The starting design is a helical minibinder of 78 residues, set against a PNPLA domain-containing protein from Gammaproteobacteria.

Target sequence: MGSQISIRAGAQALDFIRANGLPQESIKVMVGASGGPKWFVLSGLDKALLGEYFRNRTSPLDLIGTSAGSWRFSCYGQDDPLAAHERFEQGYLHTDYSEKPDPAEISHKARKLVENIVSPESVGQILNNPVFRFNLIAVRSHGLAASERKSLQMVGLGFAATGNLINRKHLSSFFTRTLFYHPTYETSEKPAFYHASDLPTERVRLTEANLVDAIMASGSIPAVMQGVKNISGAPAGCYRDGGITDYHFDMRFHQGDGLVLYPHFYSKMIPGWFDKALKHRRPLPQNTDNVVLVSPSQAFVDQLPYRKIPDRNDFARFTYDERVRYWKRVVDETRRLGDEFLELVSSNKVREVVKPL

Starting binder sequence: DDFSDSFDSPFYNLLVELFVELMLEYFKEKGDEEIIEFLEEWLEKGLNVEEFIEYFEELYDKFGDDPFDDFYFDRFFF

The two are predicted to dock like this:
């Protein structure tokens, strides 16, 4: 049944799936995109992946995320990832703000959420996990983009947006991509995304001292939240949301045999945050030829309340009770996405329903 | 704050012009005539970075966060 879930694949992944189905061992990397509350639409898929598809996995799986995607994947690396996912989901779902919250309030509440997902006990679990190897991106901000004075920050962001309009490389005048990588890569083979070079990229090892700050920084949306300053082990500076450079990514995630599993909100990917209105700005085919993009179908979204997935405007659009009721309904409906994914894989019908990207 | 040291004139003057044009396009769609008038004046003047920052901060103080938050989230995050 392809009507609830959409499975699209790059050319190499498409050929693989049509010949072999989608066994969990074929997945070498997972990608988690920025999107704020949009992540709720992936709740059922995450539960299906953690509770069944990857349940007995013993081989490494490299995870890379930005923003909400990095927060989702911090759950995967814990000893009880479903319990962590529940803490994340419930904490996010019940987040409430004053009528006109300032960045300090939003950042404070977001940090409480991150600390509830990643408890002191969870830090070691994530950093020592031999299977789920957690990585995330945040960006170190430069000049006006680093300012906590909102008007100046907005000028910096505007300059970054217009520089990006000219050429994506101009993002590096305002932000340096910083990959916070799993410590196992000090002594084992690094994934292809470790070597990304489309933009200047700094690489910082995740440690007990910096894990929570890195996760917090990855989701610290410019203008909405405070930056995270001076993360331990990282170059000095103000760190903000990784979606700025890698909203839905445009990089090679994995080299060699094997596939990249990408649970996503949409059937399309937008490389950086400032590319949303740029129709021509899409990931290069060579970066996606081994990607399996799994997303809700339009038919599924059309059946949701308001015929949309959750998003940041829901905080302003609904009262607290209306928003919680709506987001809970979406979470409940996404069980069908998880169930359908598992059915397509176990029956090998995934071979028949997969479509090109 | 070290932003002034990195702003070599020709590139950043282009960014100023493009950013003002991006804001003008947005506020024309919204029909915010008072903001439109300021932005059109700025394009006619041809502001450098330092002038733009000063004028933008005055505009921001005059109209508050809301229209600029709306612009920002409608064009960049939404």
């Amino acid at each position: 049944m392809g009507s609830q879930i959409s499975i699209r694949a790059g050319a190499q992944a498409l050929d693989f799936i049509r010949a072999n189905g989608l066994p969990q061992e074929s997945i070498k990397v997972m990608v988690g995109a920025s999107g704020g509350p949009k992540w709720f639409v992936l709740s059922g898929l995450d539960k299906a992946l953690l509770g069944e598809y990857f349940r007995n996995r013993t081989s490494p799986l490299d995870l890379i995320g930005t923003s909400a995607g990095s927060w989702r994947f911090s759950c995967y690396g814990q000893d009880d990832p479903l319990a962590a996912h529940e803490r994340f989901e419930q904490g996010y779902l019940h987040t409430d703000y004053s009528e006109k919250p300032d960045p300090a309030e939003i950042s404070h509440k977001a940090r409480k959420l991150v600390e509830n997902i990643v408890s002191p006990e969870s830090v070691g679990q994530i950093l020592n996990n031999p299977v789920f190897r957690f990585n995330l991106i945040a960006v170190r901000s430069h000049g006006l983009a680093a300012s906590e004075r909102k008007s100046l920050q907005m000028v910096g962001l505007g300059f970054a947006a217009t520089g990006n309009l000219i050429n994506r490389k101009h993002l590096s005048s305002f932000f340096t991509r910083t990959l916070f990588y799993h410590p196992t890569y000090e002594t084992s083979e690094k994934p292809a995304f470790y070597h990304a070079s489309d933009l200047p990229t700094e690489r910082v090892r995740l440690t007990e001292a910096n894990l929570v700050d890195a996760i917090m920084a990855s989701g610290s949306i410019p203008a909405v939240m405070q930056g995270v300053k001076n993360i331990s082990g990282a170059p000095a500076g103000c760190y903000r949301d990784g979606g700025i450079t890698d909203y839905h990514f445009d990089m090679r995630f994995h080299q060699g045999d094997g596939l990249v599993l990408y649970p996503h909100f949409y059937s399309k990917m937008i490389p950086g945050w400032f590319d949303k209105a740029l129709k021509h700005r899409r990931p290069l085919p060579q970066n996606t030829d081994n990607v399996v993009l799994v997303s809700p179908s339009q038919a599924f979204v059309d059946q949701l309340p308001y015929r949309k997935i959750p998003d940041r405007n829901d905080f302003a659009r609904f009262t607290y009770d209306e928003r919680v009721r709506y987001w809970k309904r979406v979470v409940d409906e996404t069980r069908r996405l998880g169930d359908e994914f598992l059915e397509l894989v176990s029956s090998n019908k995934v071979r028949e329903v997969v479509k090109p990207l | 704050d070290d932003f002034s040291d990195s702003f070599d004139s020709p590139f950043y003057n282009l960014l100023v012009e493009l950013f003002v044009e991006l804001m003008l396009e947005y506020f024309k769609e919204k029909g915010d005539e008072e903001i439109i008038e300021f932005l059109e004046e700025w394009l006619e003047k041809g502001l450098n970075v330092e002038e733009f920052i000063e004028y933008f901060e005055e505009l921001y103080d005059k109209f508050g966060d809301d229209p600029f938050d709306d612009f920002y989230f409608d064009r960049f995050f939404f």

The binder's second and fourth helices lie along the target's largely hydrophobic helical stretch from Lys150 to Ile166. Its fifth helix brings aromatic side chains to the target's Ile221–Val224 loop and to Trp273 and Phe274, while acidic binder residues pair with the target's Lys100, Arg149 and Lys150. All structures here, and all verdicts on whether a change helps binding, are computed rather than measured.

We begin with E57Q + D66K. The binder's Glu57 forms a salt bridge with the target's Arg149, hydrogen-bonds to Ser151 and touches Leu152, while binder Asp66 pairs with target Lys100. The design scores below the start. Gln57 keeps only the hydrogen bond, and Lys66 finds no lasting partner. The lost charge pairs are the likely cost, though their shares cannot be separated.

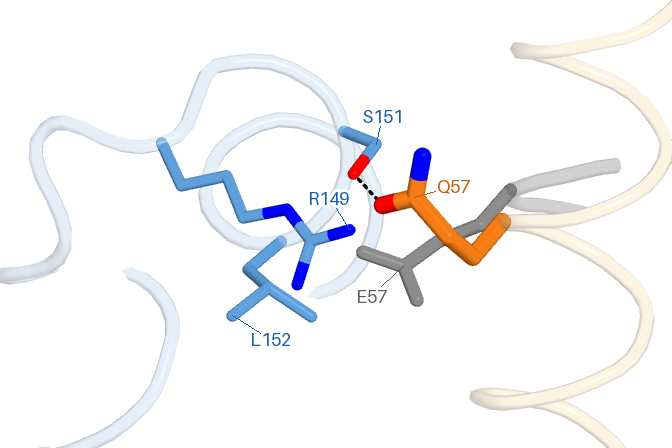
E57Q beside the target's Arg149, Ser151 and Leu152, with the old side chain gray, the new one orange and target residues blue. Only one of the repeated predictions is pictured each time, with dashes for its possible hydrogen bonds; the discussion ignores those that don't recur across predictions.

F77Y adds a hydroxyl to a ring that rests on the target's Ile221 and Trp273, in a residue whose backbone hydrogen-bonds to Lys276. The modelled interface is essentially unchanged, and the starting design remains the current lead. Tyr77 retains those contacts and also reaches the target's Arg312, so either ring seems to serve.

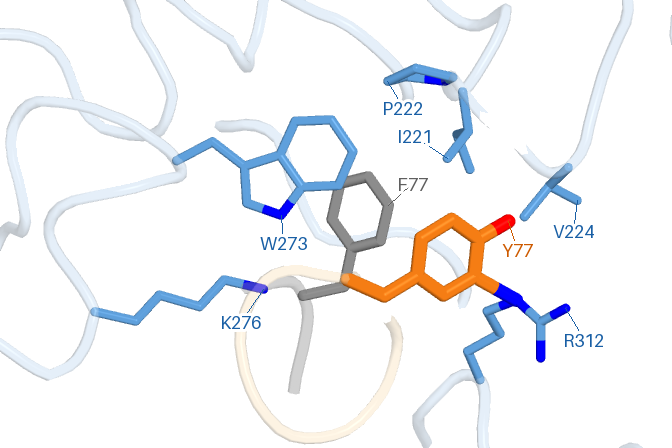
F77Y among the target's Ile221, Trp273, Lys276 and Arg312.

L22V shortens a second-helix residue that only grazes the target's Thr162. The modelled interface deteriorates. Val22 brushes Thr162 and Leu165, while contacts shift elsewhere, with binder Phe7, Leu14 and Phe56 losing target Leu144, Ile166 and Met154, respectively. Valine is a poorer helix former than leucine, so the effect may be indirect.

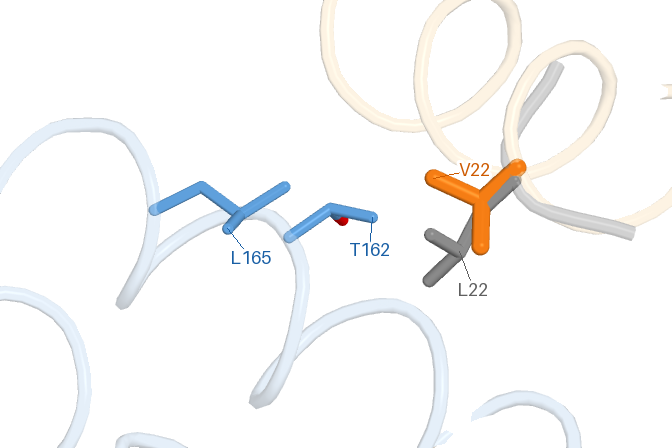
L22V near the target's Thr162 and Leu165.

In F19W + F52T + F78Y, the outgoing Phe19 lies on the target's Gly158 and Phe159, Phe52 on Val155 and Phe159, and Phe78 on Asn313. This design scores far below the current lead. Trp19 covers Val155 and Gly158, Thr52 has no steady contact, and Tyr78 hydrogen-bonds to the target's Lys276 and Asp311. Uncovering Phe159 at both 19 and 52 plausibly outweighs the new bonds, but no substitution is tested alone.

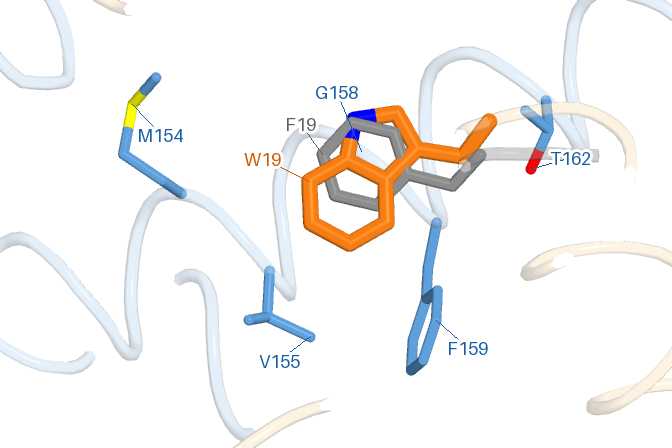
F19W against the target's Val155, Gly158 and Phe159.

Next comes Y12R + D65E + F76R. Binder Tyr12 sits against the target's Phe159 and Phe174, Asp65 pairs with Lys150, and Phe76 meets Ala161 and Phe274 while its backbone bonds to Lys276. The modelled interface deteriorates sharply. The binder cannot be placed reliably, so there are no new contacts to read. Charged arginines on hydrophobic patches are likelier culprits than the conservative change at 65.

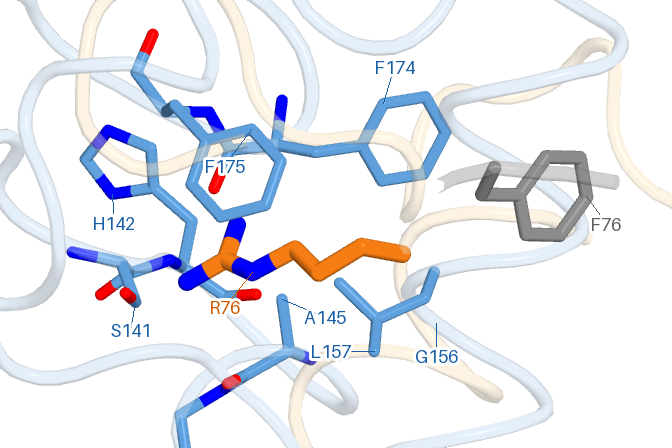
F76R, with the variant laid onto the earlier design's pose, near target residues including Leu157, Phe174 and Phe175.

L14F + E57W + Y72D changes Leu14, which touches the target's Ile166; Glu57, the partner of Arg149; and Tyr72, which lies across Met154, Leu157, Pro222 and Ala223 and hydrogen-bonds to the Pro222 backbone. It scores far below the current lead, and no dependable pose emerges. A carboxylate in the nonpolar site at 72 is probably costly, as is giving up the charge at 57, although the blame cannot be divided.

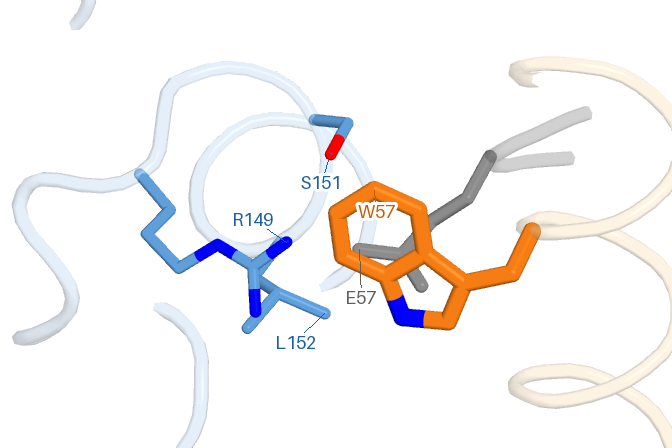
E57W beside the target's Arg149, Ser151 and Leu152.

Y60F + Y72F removes the hydroxyls from Tyr60, which leans on the target's Lys150 and Ser151, and from Tyr72, with its bond to Pro222. The modelled interface improves, making this the current lead. Phe60 adds the target's Met154 to its contacts, Phe72 keeps Met154 and Leu157 but leaves the loop, and binder Phe68 also reaches Met154. Nonpolar rings gathered around the methionine apparently more than repay the lost hydrogen bond, though the credit belongs to the pair.

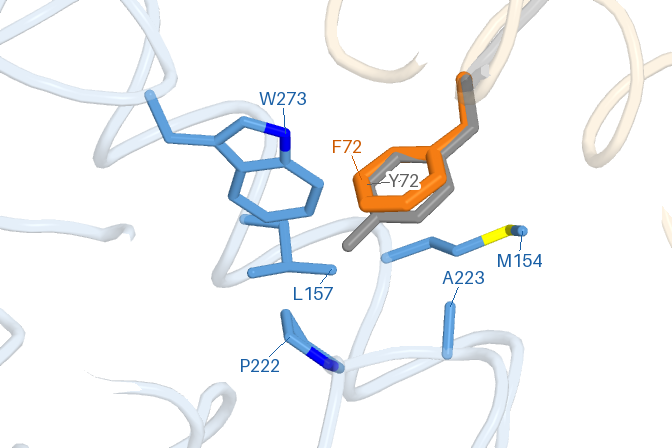
Y72F among the target's Met154, Leu157, Pro222 and Ala223.

On that background, D69Q replaces an aspartate that forms a salt bridge with the target's Lys150. The design scores above the current lead and takes its place. Gln69 settles against the target's Val224, binder Phe73 gains Ile221, and the backbone of binder Asp74 bonds to Lys276. A neutral amide probably suits this hydrophobic border better than a carboxylate, especially with Asp65 available to pair with the lysine.

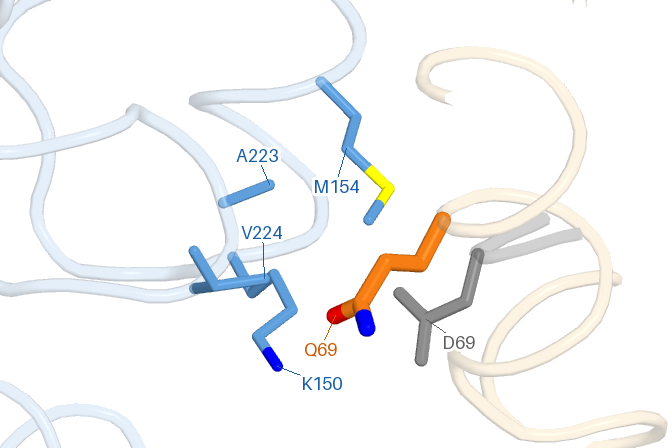
D69Q near the target's Lys150, Met154 and Val224.

F60W + D66A enlarges the ring touching the target's Lys150, Ser151 and Met154, and removes the acid paired with Lys100. Here the modelled interface deteriorates. Trp60 gains no new partner, Ala66 has no steady one, and binder Phe68, Gln69 and Phe73 lose target Met154, Val224 and Ile221, respectively. Either crowding by the indole or the missing salt bridge could be responsible.

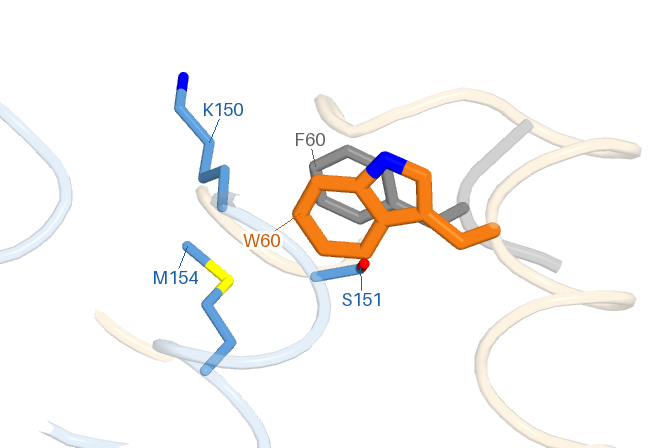
F60W against the target's Lys150, Ser151 and Met154.

F7L alters a first-helix residue that rests on the target's Leu144. The design scores level with the current lead and is not carried forward. Leu7 makes no consistent contact, which suggests that this peripheral packing contributes little.

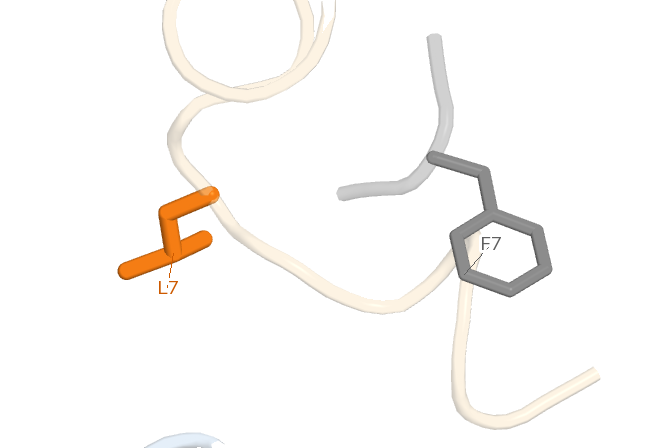
F7L, with the old binder laid onto the new pose and no target residue close enough to draw.

In D1A + I53T + F78R, Asp1 only skims the target's Leu144, and Ile53 skims Leu144, Leu152 and Val155. Phe78, in the current lead, nestles among the target's Gly35, Gly36, Ile221, Tyr247 and Trp273. The result scores far below that lead. Thr53 touches Leu144, Ala1 and Arg78 hold nothing steadily, and binder Leu18, Phe60 and Asp66 each lose a contact. Arginine may be ill suited to that largely nonpolar recess, but a polar threonine at 53 could equally disturb the binder's own packing.

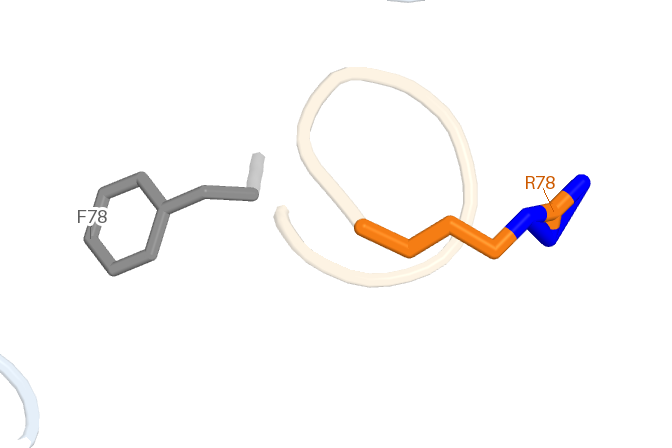
F78R, with the old binder laid onto the new pose and no target residue near enough to show.

F52G + F76H replaces the ring on the target's Val155 and Phe159 and the ring on Ala161 and Phe274. The modelled interface deteriorates severely, leaving no trustworthy placement of the binder. Glycine removes a large hydrophobic side chain and tends to loosen helices, while histidine is smaller and more polar than phenylalanine. Both could contribute.

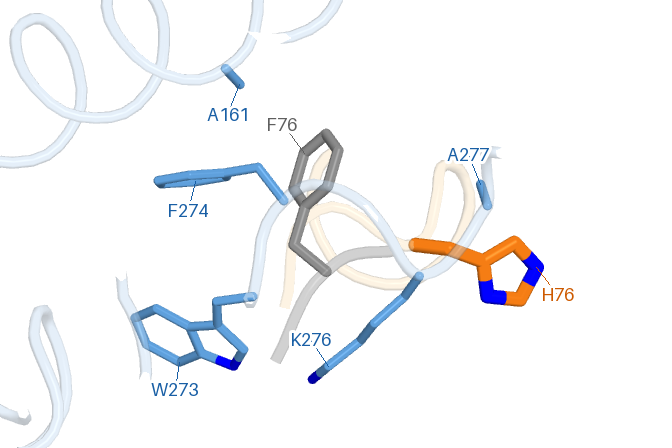
F76H near the target's Ala161, Trp273 and Phe274.

L15I moves the branch point of a side chain lying on the target's Phe159 and Thr162. The design scores below the current lead. Ile15 keeps both partners, but binder Leu14 and Leu18 lose the target's Ile166, despite some gains elsewhere. Branching near the backbone may change how the second helix seats.

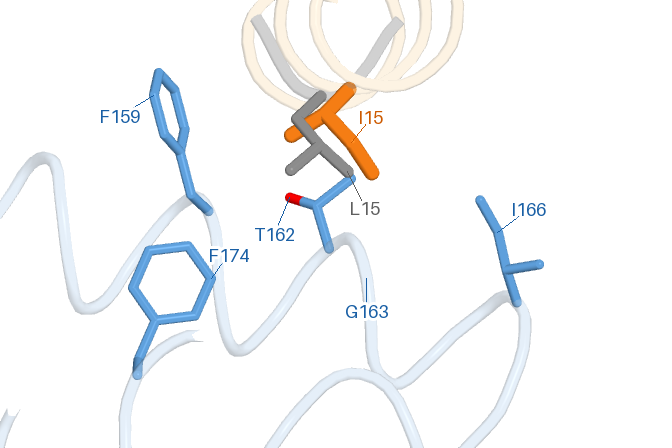
L15I among the target's Phe159, Thr162 and Ile166.

F76I puts an aliphatic side chain in place of the ring touching the target's Ala161 and Phe274. The modelled interface deteriorates. Ile76 reaches the same residues, but binder Phe68, Gln69 and Phe73 lose target contacts. Hydrophobicity alone seems insufficient, perhaps because a broad, flat ring fills this site better.

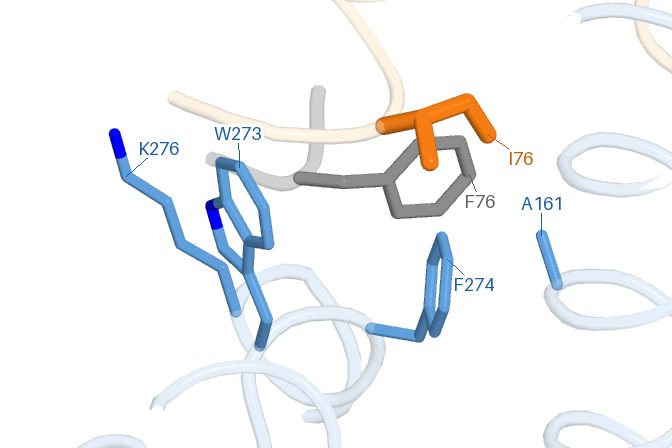
F76I beside the target's Ala161, Trp273 and Phe274.

L15F brings a ring to the leucine's site on the target's Phe159 and Thr162. It scores below the current lead. Phe15 keeps Phe159 and reaches Gly163, Ile166 and Phe174, but leaves Thr162, and binder Leu14 again loses Ile166. Taken with isoleucine, this suggests that leucine's shape best accommodates its neighbours.

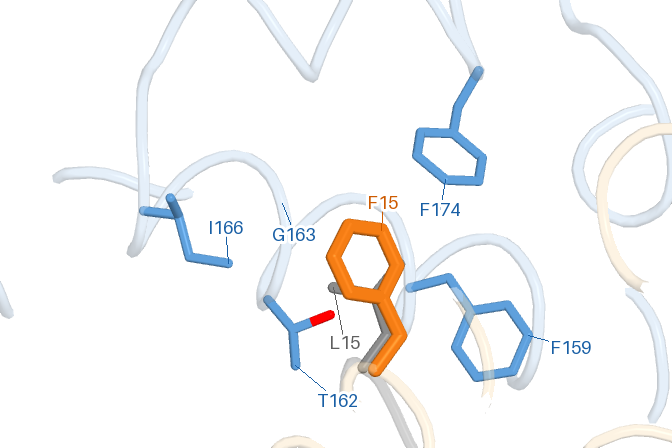
L15F among the target's Phe159, Gly163, Ile166 and Phe174.

F19Y + F76Y + F78S changes Phe19 on the target's Gly158 and Phe159, Phe76 on Ala161 and Phe274, and Phe78 in the recess by Ile221, Tyr247 and Trp273. The modelled interface improves, and this becomes the current lead. Tyr19 keeps its packing, adds the target's Val155 and hydrogen-bonds to the Met154 backbone. Tyr76 also keeps its packing, with backbone hydrogen bonds to the target's Trp273 and Lys276. Ser78 gives up the recess and pairs backbone to backbone with the target's Arg312. Preserving the rings while adding hydrogen bonds is a plausible explanation, though no single substitution can claim the gain.

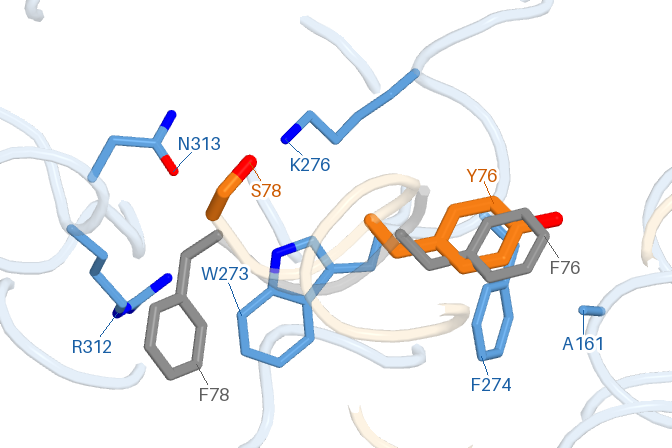
F78S and F76Y, with the old binder laid onto the new pose, near the target's Phe274, Lys276 and Arg312.

That design is the best overall. It carries F19Y + Y60F + D69Q + Y72F + F76Y + F78S and scores far above the start, with a confidently predicted interface. In this model Gln69 hydrogen-bonds to the target's Lys150 and touches Met154 instead of Val224.

Final binder sequence: DDFSDSFDSPFYNLLVELYVELMLEYFKEKGDEEIIEFLEEWLEKGLNVEEFIEYFEELFDKFGDDPFQDFFFDRYFS

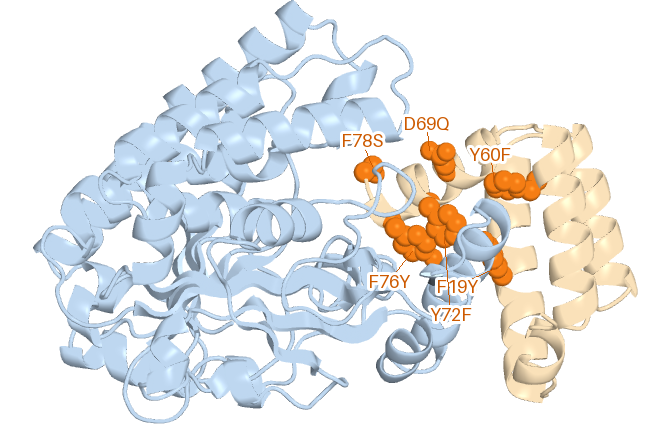
The whole final complex, with the target pale blue, the binder pale orange and the side chains that differ from the start as orange spheres.

For this target, the predictions favor close hydrophobic cover of the helix bearing Met154, Val155, Phe159 and Thr162. Binder Tyr12, Leu15, Tyr19, Phe52 and Phe56 supply much of it, with leucine preferred to isoleucine or phenylalanine at 15. Phenylalanines at 60 and 72, tested together, suit the target's Met154. Near the target's Trp273 and Phe274, the models favor phenylalanine or tyrosine at binder positions 76 and 77, while 78 can be a small serine, at least alongside the new tyrosines.

At the polar edge, the predictions favor keeping binder Glu57 opposite target Arg149, with neutral glutamine at 69. The best design retains Asp65 against target Lys150, whereas the case for Asp66 is weaker, since its salt bridge is absent from that model. The changes to avoid are valine at 22, isoleucine at 76 and, on the evidence of combined substitutions, charges on the hydrophobic patches or a small residue at 52. Extra bulk at 15, 19 or 60 brings no predicted gain in the designs tried.